Tuning an antibody against the DNA polymerase III delta subunit

The target is the DNA polymerase III delta subunit from Bacteroidota, possibly just one domain of it: MDEVKQLVTDIKQKKLKPIYFLMGEEPYYIDKISNFIEDTVLSEEERGFNQMVLYGRDITIDDIVSNAKRYPMMAEYQVVIVKEAQDLSRTIEKLAVYADHPQPTTILVVNYKYKKIDKRKALYKALKNNGVVYESKKLYENK

The starting binder is an antibody Fv, with heavy-chain and light-chain variable domains: VH: EVQLVESGGGLVQPGGSLRLSCAASGFTFNIYLMHWVRQAPGKGLEWVASINGKFGYTYYADSVKGRFTISADTSKNTAYLQMNSLRAEDTAVYYCARWSYKDSTFYWGQGTLVTVSS VL: DIQMTQSPSSLSASVGDRVTITCRASQSINKFLAWYQQKPGKAPKLLIYSTSILGSGVPSRFSGSRSGTDFTLTISSLQPEDFATYYCQQLFGFPLTFGQGTKVEIK

Co-folded model of the target and the binder:
């Protein structure tokens, strides 16, 4: 089964994970999954208090953690979407501490385009244990 | 028909205790946070405490930590504020408040007056 | 803690005037700011949440905007029922701090 289709199906069925780390060379599927979460997890009414979009060039890892630890005011979940998170690549491994003990009422989506994290380090292991790690690969090699 | 009704206010001496109740009716789902906000006579609004009914997490203003306890009984749709070791500066009207997704607004009770005086 | 500095503390205005009230946050609070109206002897009423979204039943003469950490409530044409005290509150994180209030009085 296509991994993207499985993720979308799980999200439609409210089988949500506290972290979606979307990485890799092909941005199309990163954007597809991220936009689906942004458009569907919370109702339009809930988004006003409970959904935010952050951009990697404007923030630090500590800022992501501070926002992700925020408790949803008026919904079951908050949604925090970090766009262009590859701009944080020098410090991305600092997210591992949060990923080991994520806020259960937060859905954190990290758009880490054109790069991937080291599978041997603590962040990758924390994400595999507590969330979703999706690698979007280019398909042109075996067309 | 959405209502929040506070009760339990009154006159109490310093060092005394009171328990406030906030009874809710006419609400739909999504009542995860209930808030207490107070207003001293002639002064502004001050957030006091909040409770998340789903996870049971509680949050307090520094001025009341260790003295006040917020709780909820979701089966009775009621929040409580147990106020111990009361001080003169706790004198205020105490409001409870909750967000309604159906009506896209905060509902507030009418307030209950707590007077702490010798 | 996040401080909310509200200005002015009071103002006098006439019916039909455009009124502007400002709140400044001591740090970023994203869009998570609400505005309330309170009349004497009554509980507060929500006007605006998430910076600019009108609460249910709130007249369109009320609007909210943001520039960085500076938030503005605007009443485009003041009506007799708008003479009240106005508060901002940040809903970004605990403690959920209020501004000190702005009393809008009839001139």
């Amino acid at each position: 089964m296509d991994e993207v289709k499985q993720l979308v199906t799980d999200i439609k069925q409210k089988k949500l994970k506290p972290i979606y780390f979307l990485m890799g060379e092909e941005p199309y599927y990163i954007d597809k999954i991220s936009n689906f979460i942004e458009d569907t997890v919370l109702s339009e009414e809930e988004r006003g208090f409970n959904q935010m979009v952050l951009y990697g060039r404007d923030i630090t890892i500590d800022d992501i953690v501070s926002n992700a630890k925020r408790y949803p005011m008026m919904a079951e979940y908050q949604v925090v979407i970090v766009k262009e998170a590859q701009d944080l690549s020098r410090t991305i491994e600092k997210l591992a501490v949060y990923a080991d003990h994520p806020q259960p009422t937060t859905i954190l989506v990290v758009n880490y385009k054109y790069k991937k994290i080291d599978k041997r380090k603590a962040l990758y292991k924390a994400l595999k244990n507590n969330g979703v790690v999706y690698e979007s690969k280019k398909l042109y090699e075996n067309k | 028909e959405v209502q929040l009704v506070e009760s339990g206010g009154g006159l109490v001496q310093p060092g005394g205790s009171l328990r406030l109740s906030c009874a809710a009716s006419g609400f739909t789902f999504n009542i995860y946070l209930m808030h207490w906000v107070r207003q001293a006579p002639g002064k502004g609004l001050e957030w006091v405490a909040s409770i998340n009914g789903k996870f049971g997490y509680t949050y307090y203003a520094d001025s009341v930590k260790g003295r006040f306890t917020i709780s909820a009984d979701t089966s009775k749709n009621t929040a409580y504020l147990q106020m111990n070791s009361l001080r003169a500066e706790d004198t205020a009207v105490y409001y409870c408040a909750r967000w309604s997704y159906k009506d896209s607004t905060f509902y507030w009770g009418q307030g209950t007056l707590v007077t702490v005086s010798s | 803690d996040i401080q909310m500095t509200q200005s002015p503390s009071s103002l006098s205005a006439s019916v039909g005037d455009r009124v502007t009230i400002t709140c400044r946050a001591s740090q970023s609070i994203n869009k998570f700011l609400a505005w309330y109206q309170q009349k004497p002897g009554k509980a507060p009423k929500l006007l605006i949440y998430s910076t600019s979204i009108l609460g249910s039943g709130v007249p369109s003469r009320f609007s909210g905007s943001r520039s960085g950490t500076d938030f503005t409530l605007t009443i485009s044409s003041l009506q007799p029922e708008d003479f009240a005290t106005y508060y901002c509150q940040q809903l970004f994180g605990f403690p959920l701090t209020f501004g000190q209030g702005t009393k809008v009085e009839i001139k």

The site spans target residues E45 to L54, mostly helix and strand, a helical patch at S66 and N67, the loop from R70 to E76, and T105 in another loop. It offers hydrophobic side chains such as F49, M73 and M74 alongside acidic ones. Numbering runs sequentially along each chain, without an antibody numbering scheme.

All structures and binding effects here are computed, and none has been tested experimentally. Each round is compared with the working design, the best one so far.

Round 1 tries heavy-chain N52W, and the predicted call is that binding is flat. The asparagine, in CDR-H2, has no steady contact, while tryptophan reaches target P72 and E76. Covering more surface brings no evident benefit here, and the swap is dropped.

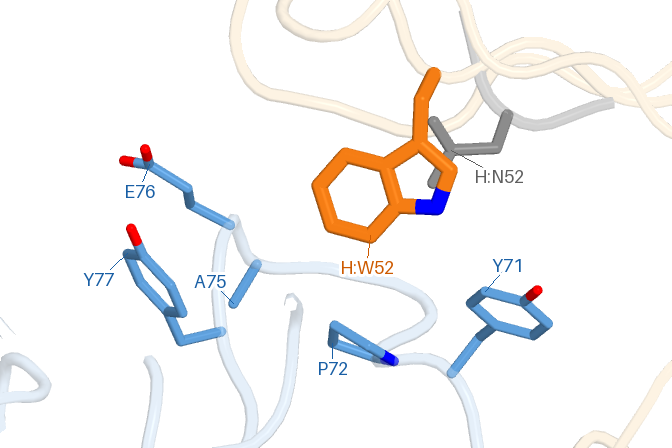
Heavy-chain N52W near target P72 and E76, with the old side chain gray, the new one orange and target residues blue. Only one of the repeated predictions is pictured each time, with dashes for its possible hydrogen bonds; some don't hold up in repeat predictions, and the text doesn't count them.

What light-chain F32W produces in round 2 is essentially unaltered predicted binding. This CDR-L1 phenylalanine lies against target F49, M52 and R70. Tryptophan keeps those partners and adds G48, while light-chain F94 picks up target Y71. The smaller ring seems to do the job already, and it stays.

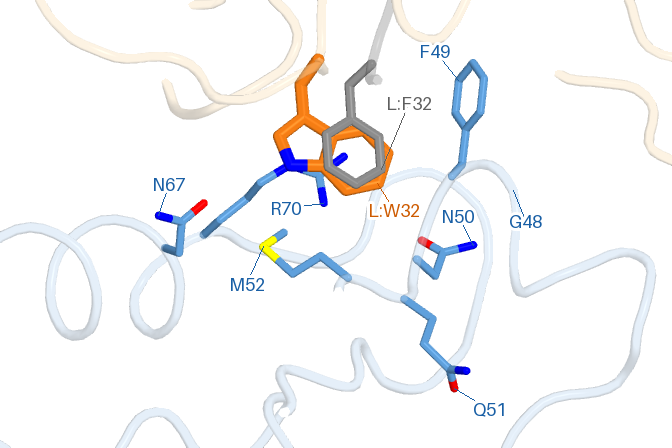
Light-chain F32W with target G48, F49, M52 and R70.

If light-chain S50Y were made, as in round 3, binding would probably be compromised. The CDR-L2 serine donates a hydrogen bond to the backbone of target G48. With tyrosine, the complex has no reliable modeled arrangement. A bulky ring may not fit so near the target backbone, and serine is kept.

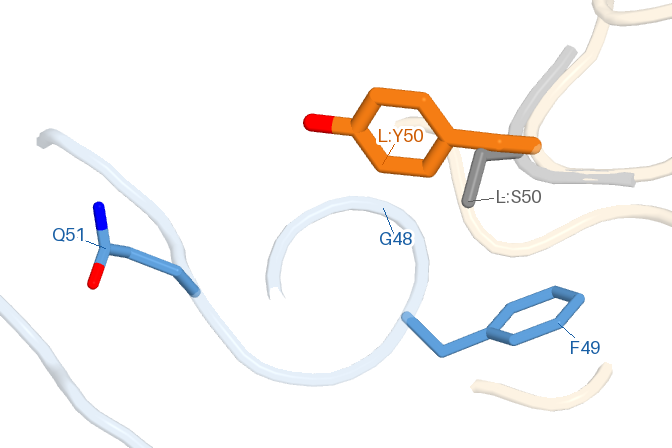
Light-chain S50Y beside target G48, F49 and Q51.

Round 4 turns to heavy-chain W99L, and predicted binding holds. Leucine touches target F49 and M74, just as the CDR-H3 tryptophan does, suggesting that an aromatic ring is optional. Elsewhere, light-chain F94 gains target Y71, but it and light-chain L96 lose target M73. The working design keeps its tryptophan.

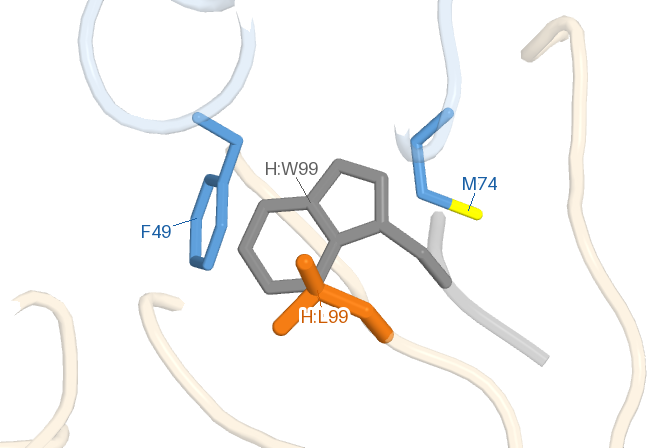
Heavy-chain W99L with target F49 and M74.

Round 5 combines light-chain F32Y, I53T and F92G, and the computed call is that binding is down. Light-chain F32 normally meets target F49, M52 and R70, while I53 in CDR-L2 has no steady partner. Light-chain F92, in CDR-L3, rests on target N67 and R70 and hydrogen bonds to R70 through its backbone.

The variant yields no dependable structure. Glycine removes a ring and loosens the loop, which could be costly, but no single swap can be blamed. All three are discarded.

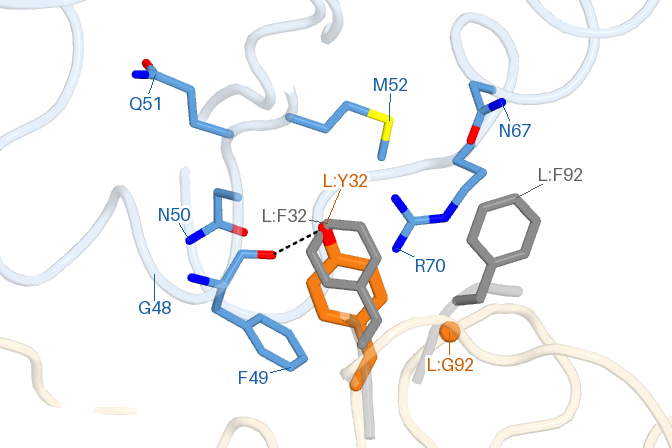
Light-chain F32Y and F92G around target F49, M52, N67 and R70.

What heavy-chain W99T produces in round 6 is weaker predicted binding. Tryptophan's contacts with target F49 and M74 give way to an uncertain placement of the binder. Since leucine is tolerated, threonine is probably too short or too polar for this greasy patch. Tryptophan remains.

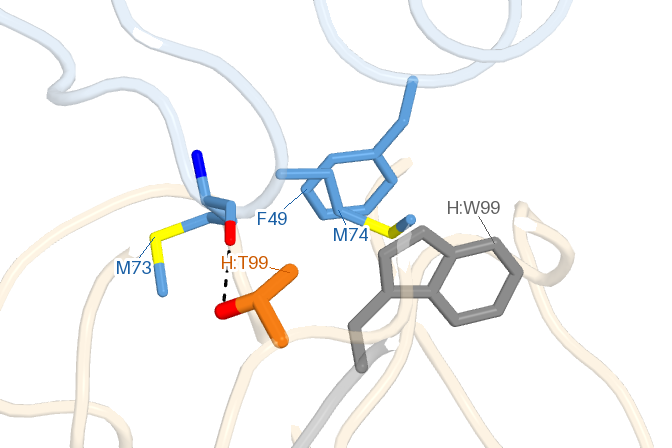
Heavy-chain W99T near target F49, M73 and M74.

If heavy-chain Y57I and Y59F were made together with light-chain L96F, as in round 7, binding would probably be little changed. Both CDR-H2 tyrosines start against target Y71. Isoleucine at 57 loses that contact, while phenylalanine at 59 keeps it without a hydroxyl. In CDR-L3, phenylalanine at 96 meets target M73 as leucine does. Gains and losses could be canceling, and none of the swaps is adopted.

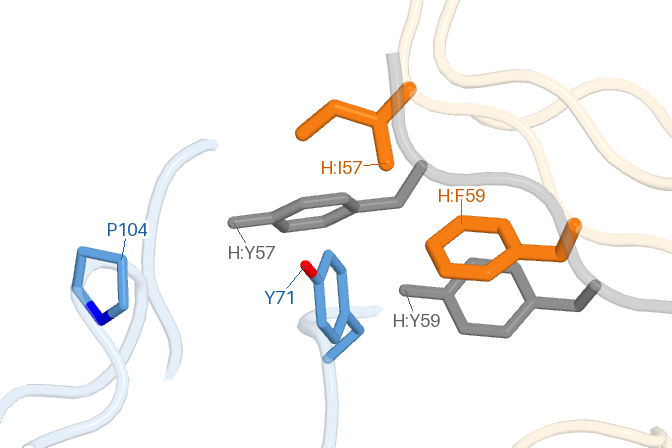
Heavy-chain Y57I and Y59F with target Y71 and P104.

Round 8 brings light-chain S50Q, and predicted binding worsens. Glutamine can form hydrogen bonds, yet replacing the serine that bonds to target G48 again leaves no trustworthy complex. Together with the tyrosine result, this suggests that the position needs a short side chain. Serine stays.

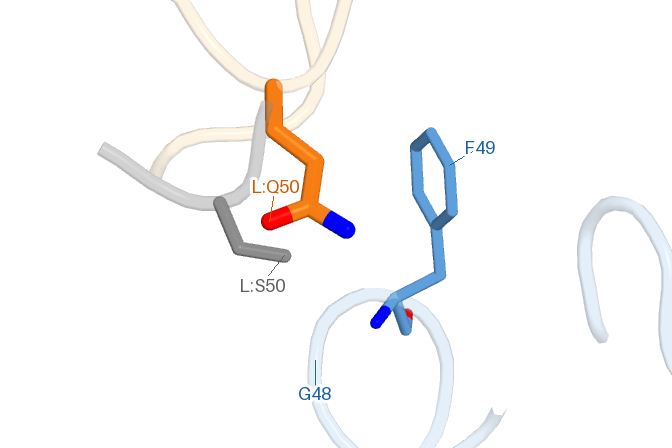
Light-chain S50Q beside target G48 and F49.

Round 9 tries heavy-chain L33G, and the predicted call is that binding is sharply up. The CDR-H1 leucine sits against target M73, whereas glycine only grazes M74. The gains appear elsewhere: heavy-chain N52 now hydrogen bonds to the backbone of target A75, and light-chain F94 meets target Y71.

Removing the side chain plausibly lets the target loop settle more snugly against the antibody. A residue can make a contact and still be in the way. L33G enters the working design.

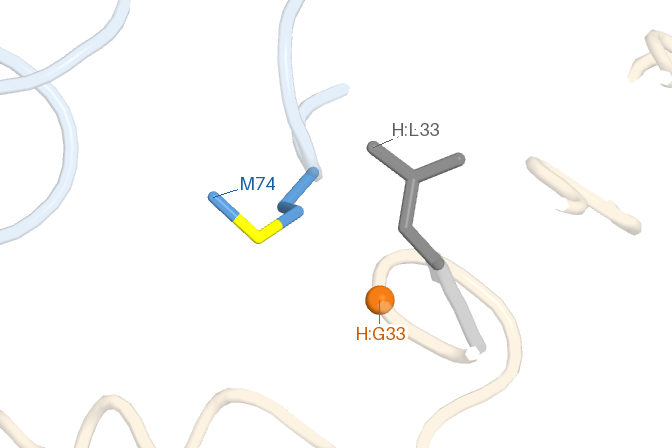
Heavy-chain L33G near target M74, with the old binder overlaid on the new pose.

What heavy-chain Y57L produces in round 10 is weaker predicted binding. The tyrosine now just brushes target T105, and leucine has no steady contact. Heavy-chain N52 loses its bond to target A75, and heavy-chain Y101 loses both its contact with target E46 and its bond to the M74 backbone. The slight local contact doesn't explain these wider losses. The swap is dropped.

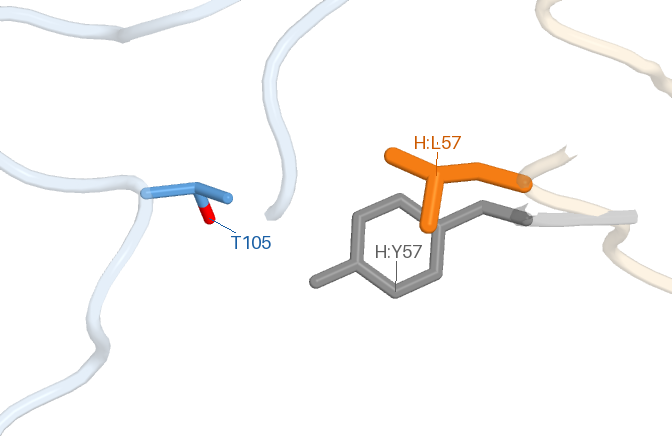
Heavy-chain Y57L near target T105.

If heavy-chain Y32H were made, as in round 11, binding would probably be about the same. This CDR-H1 tyrosine lies against target M74, which the smaller, more polar histidine hardly reaches. That contact seems to contribute little, and the working design is unchanged.

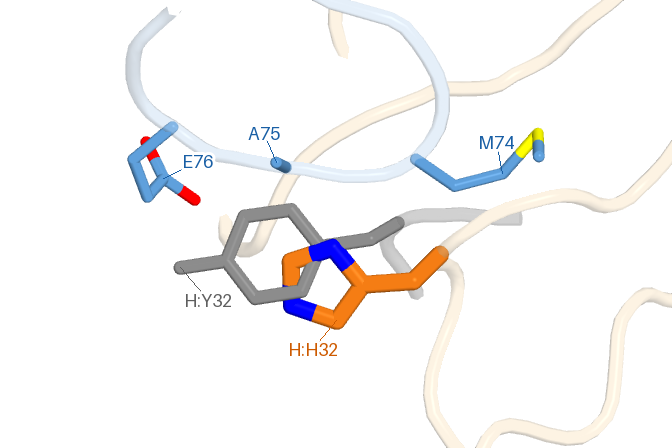
Heavy-chain Y32H with target M74, A75 and E76.

Round 12 tests heavy-chain F55L, and predicted binding improves. The CDR-H2 phenylalanine touches target E76, while leucine reaches P72 and T105 as well. Heavy-chain Y57 also regains target Y71. A branched side chain may nestle between these target loops better than a flat ring. F55L is carried forward.

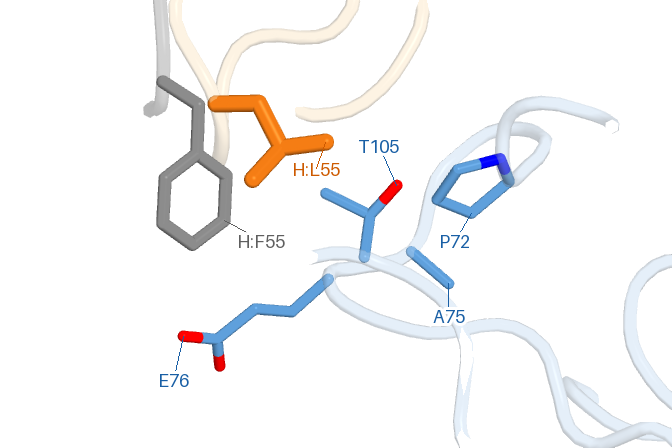
Heavy-chain F55L among target P72, A75, E76 and T105.

Round 13 tries heavy-chain Y59V, and the computed call is that binding is sharply down. Valine gives up the tyrosine's contact with target Y71, and heavy-chain Y57 loses Y71 too. Phenylalanine preserves the contact in round 7, so the reach and broad face of a ring are probably what matter. Tyrosine stays.

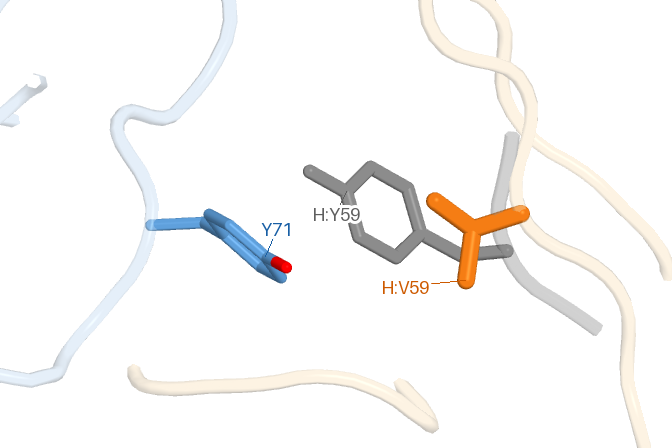
Heavy-chain Y59V with target Y71.

What heavy-chain K54R and Y57T produce together with light-chain L91F in round 14 is tighter predicted binding. In CDR-H2, the lysine lies against target E76, while arginine touches A75 and E76 and forms a salt bridge with E46, a natural pairing for this acidic area. Threonine at 57 gives up tyrosine's contacts with target Y71 and T105, and heavy-chain N52 gains a hydrogen bond to the backbone of target P72.

In CDR-L3, phenylalanine at 91 keeps leucine's contact with target F49 and its backbone bond to R70. The salt bridge may help, but the credit cannot be divided among the swaps. All three are kept.

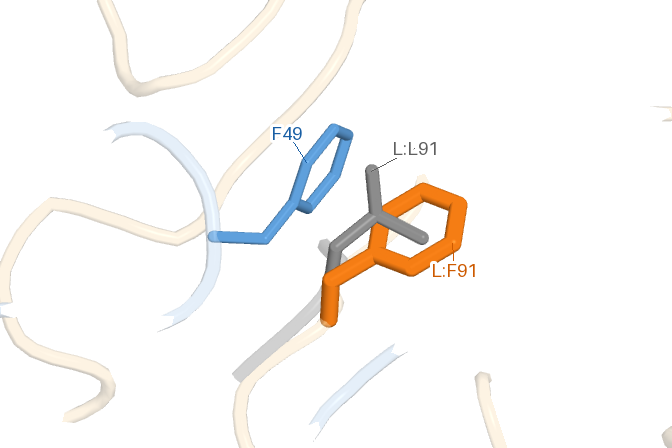
Light-chain L91F with target F49.

The best design overall carries heavy-chain L33G, K54R, F55L and Y57T plus light-chain L91F. It is predicted to bind far better than the start, with a confidently modeled interface: VH: EVQLVESGGGLVQPGGSLRLSCAASGFTFNIYGMHWVRQAPGKGLEWVASINGRLGTTYYADSVKGRFTISADTSKNTAYLQMNSLRAEDTAVYYCARWSYKDSTFYWGQGTLVTVSS VL: DIQMTQSPSSLSASVGDRVTITCRASQSINKFLAWYQQKPGKAPKLLIYSTSILGSGVPSRFSGSRSGTDFTLTISSLQPEDFATYYCQQFFGFPLTFGQGTKVEIK

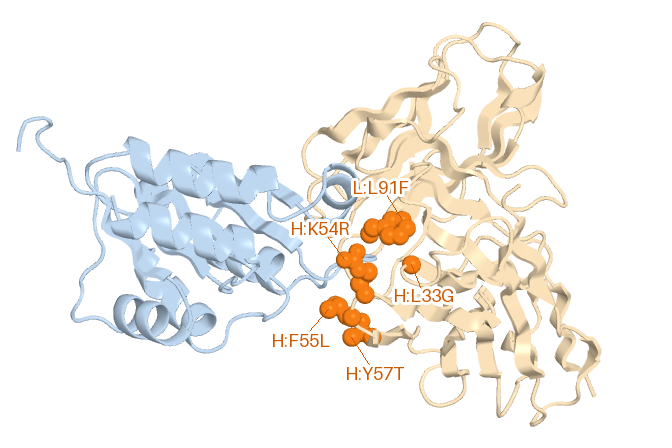
The final complex, with the target pale blue, the binder pale orange and side chains that differ from the start as orange spheres.

The predictions favor a hydrophobic center around target F49, M73 and M74. Heavy-chain W99 and F106 span F49 and M74, light-chain F32 and F91 also meet F49, and light-chain F94 and L96 cover M73. Heavy-chain 99 appears to need a sizable nonpolar side chain, either tryptophan or leucine. Target Y71 favors an aromatic ring at heavy-chain 59, and the patch around target P72 and T105 prefers leucine to phenylalanine at heavy-chain 55.

Around that center, the favored design hydrogen bonds to the target backbone: light-chain S50 to G48, heavy-chain N52 to P72 and A75, and heavy-chain Y101 to M74. It also holds target R70 with the backbones of light-chain F91 and F92, and pairs target E46 with heavy-chain R54, though that arginine is never tested alone.

Leaving room matters too, with glycine strongly favored over leucine at heavy-chain 33 and a small serine preferred at light-chain 50. The predictions argue against longer side chains at light-chain 50, threonine at heavy-chain 99, valine at heavy-chain 59 and leucine at heavy-chain 57. Extra bulk that merely adds contacts, such as tryptophan at heavy-chain 52 or light-chain 32, brings no expected gain in the designs where it is tried.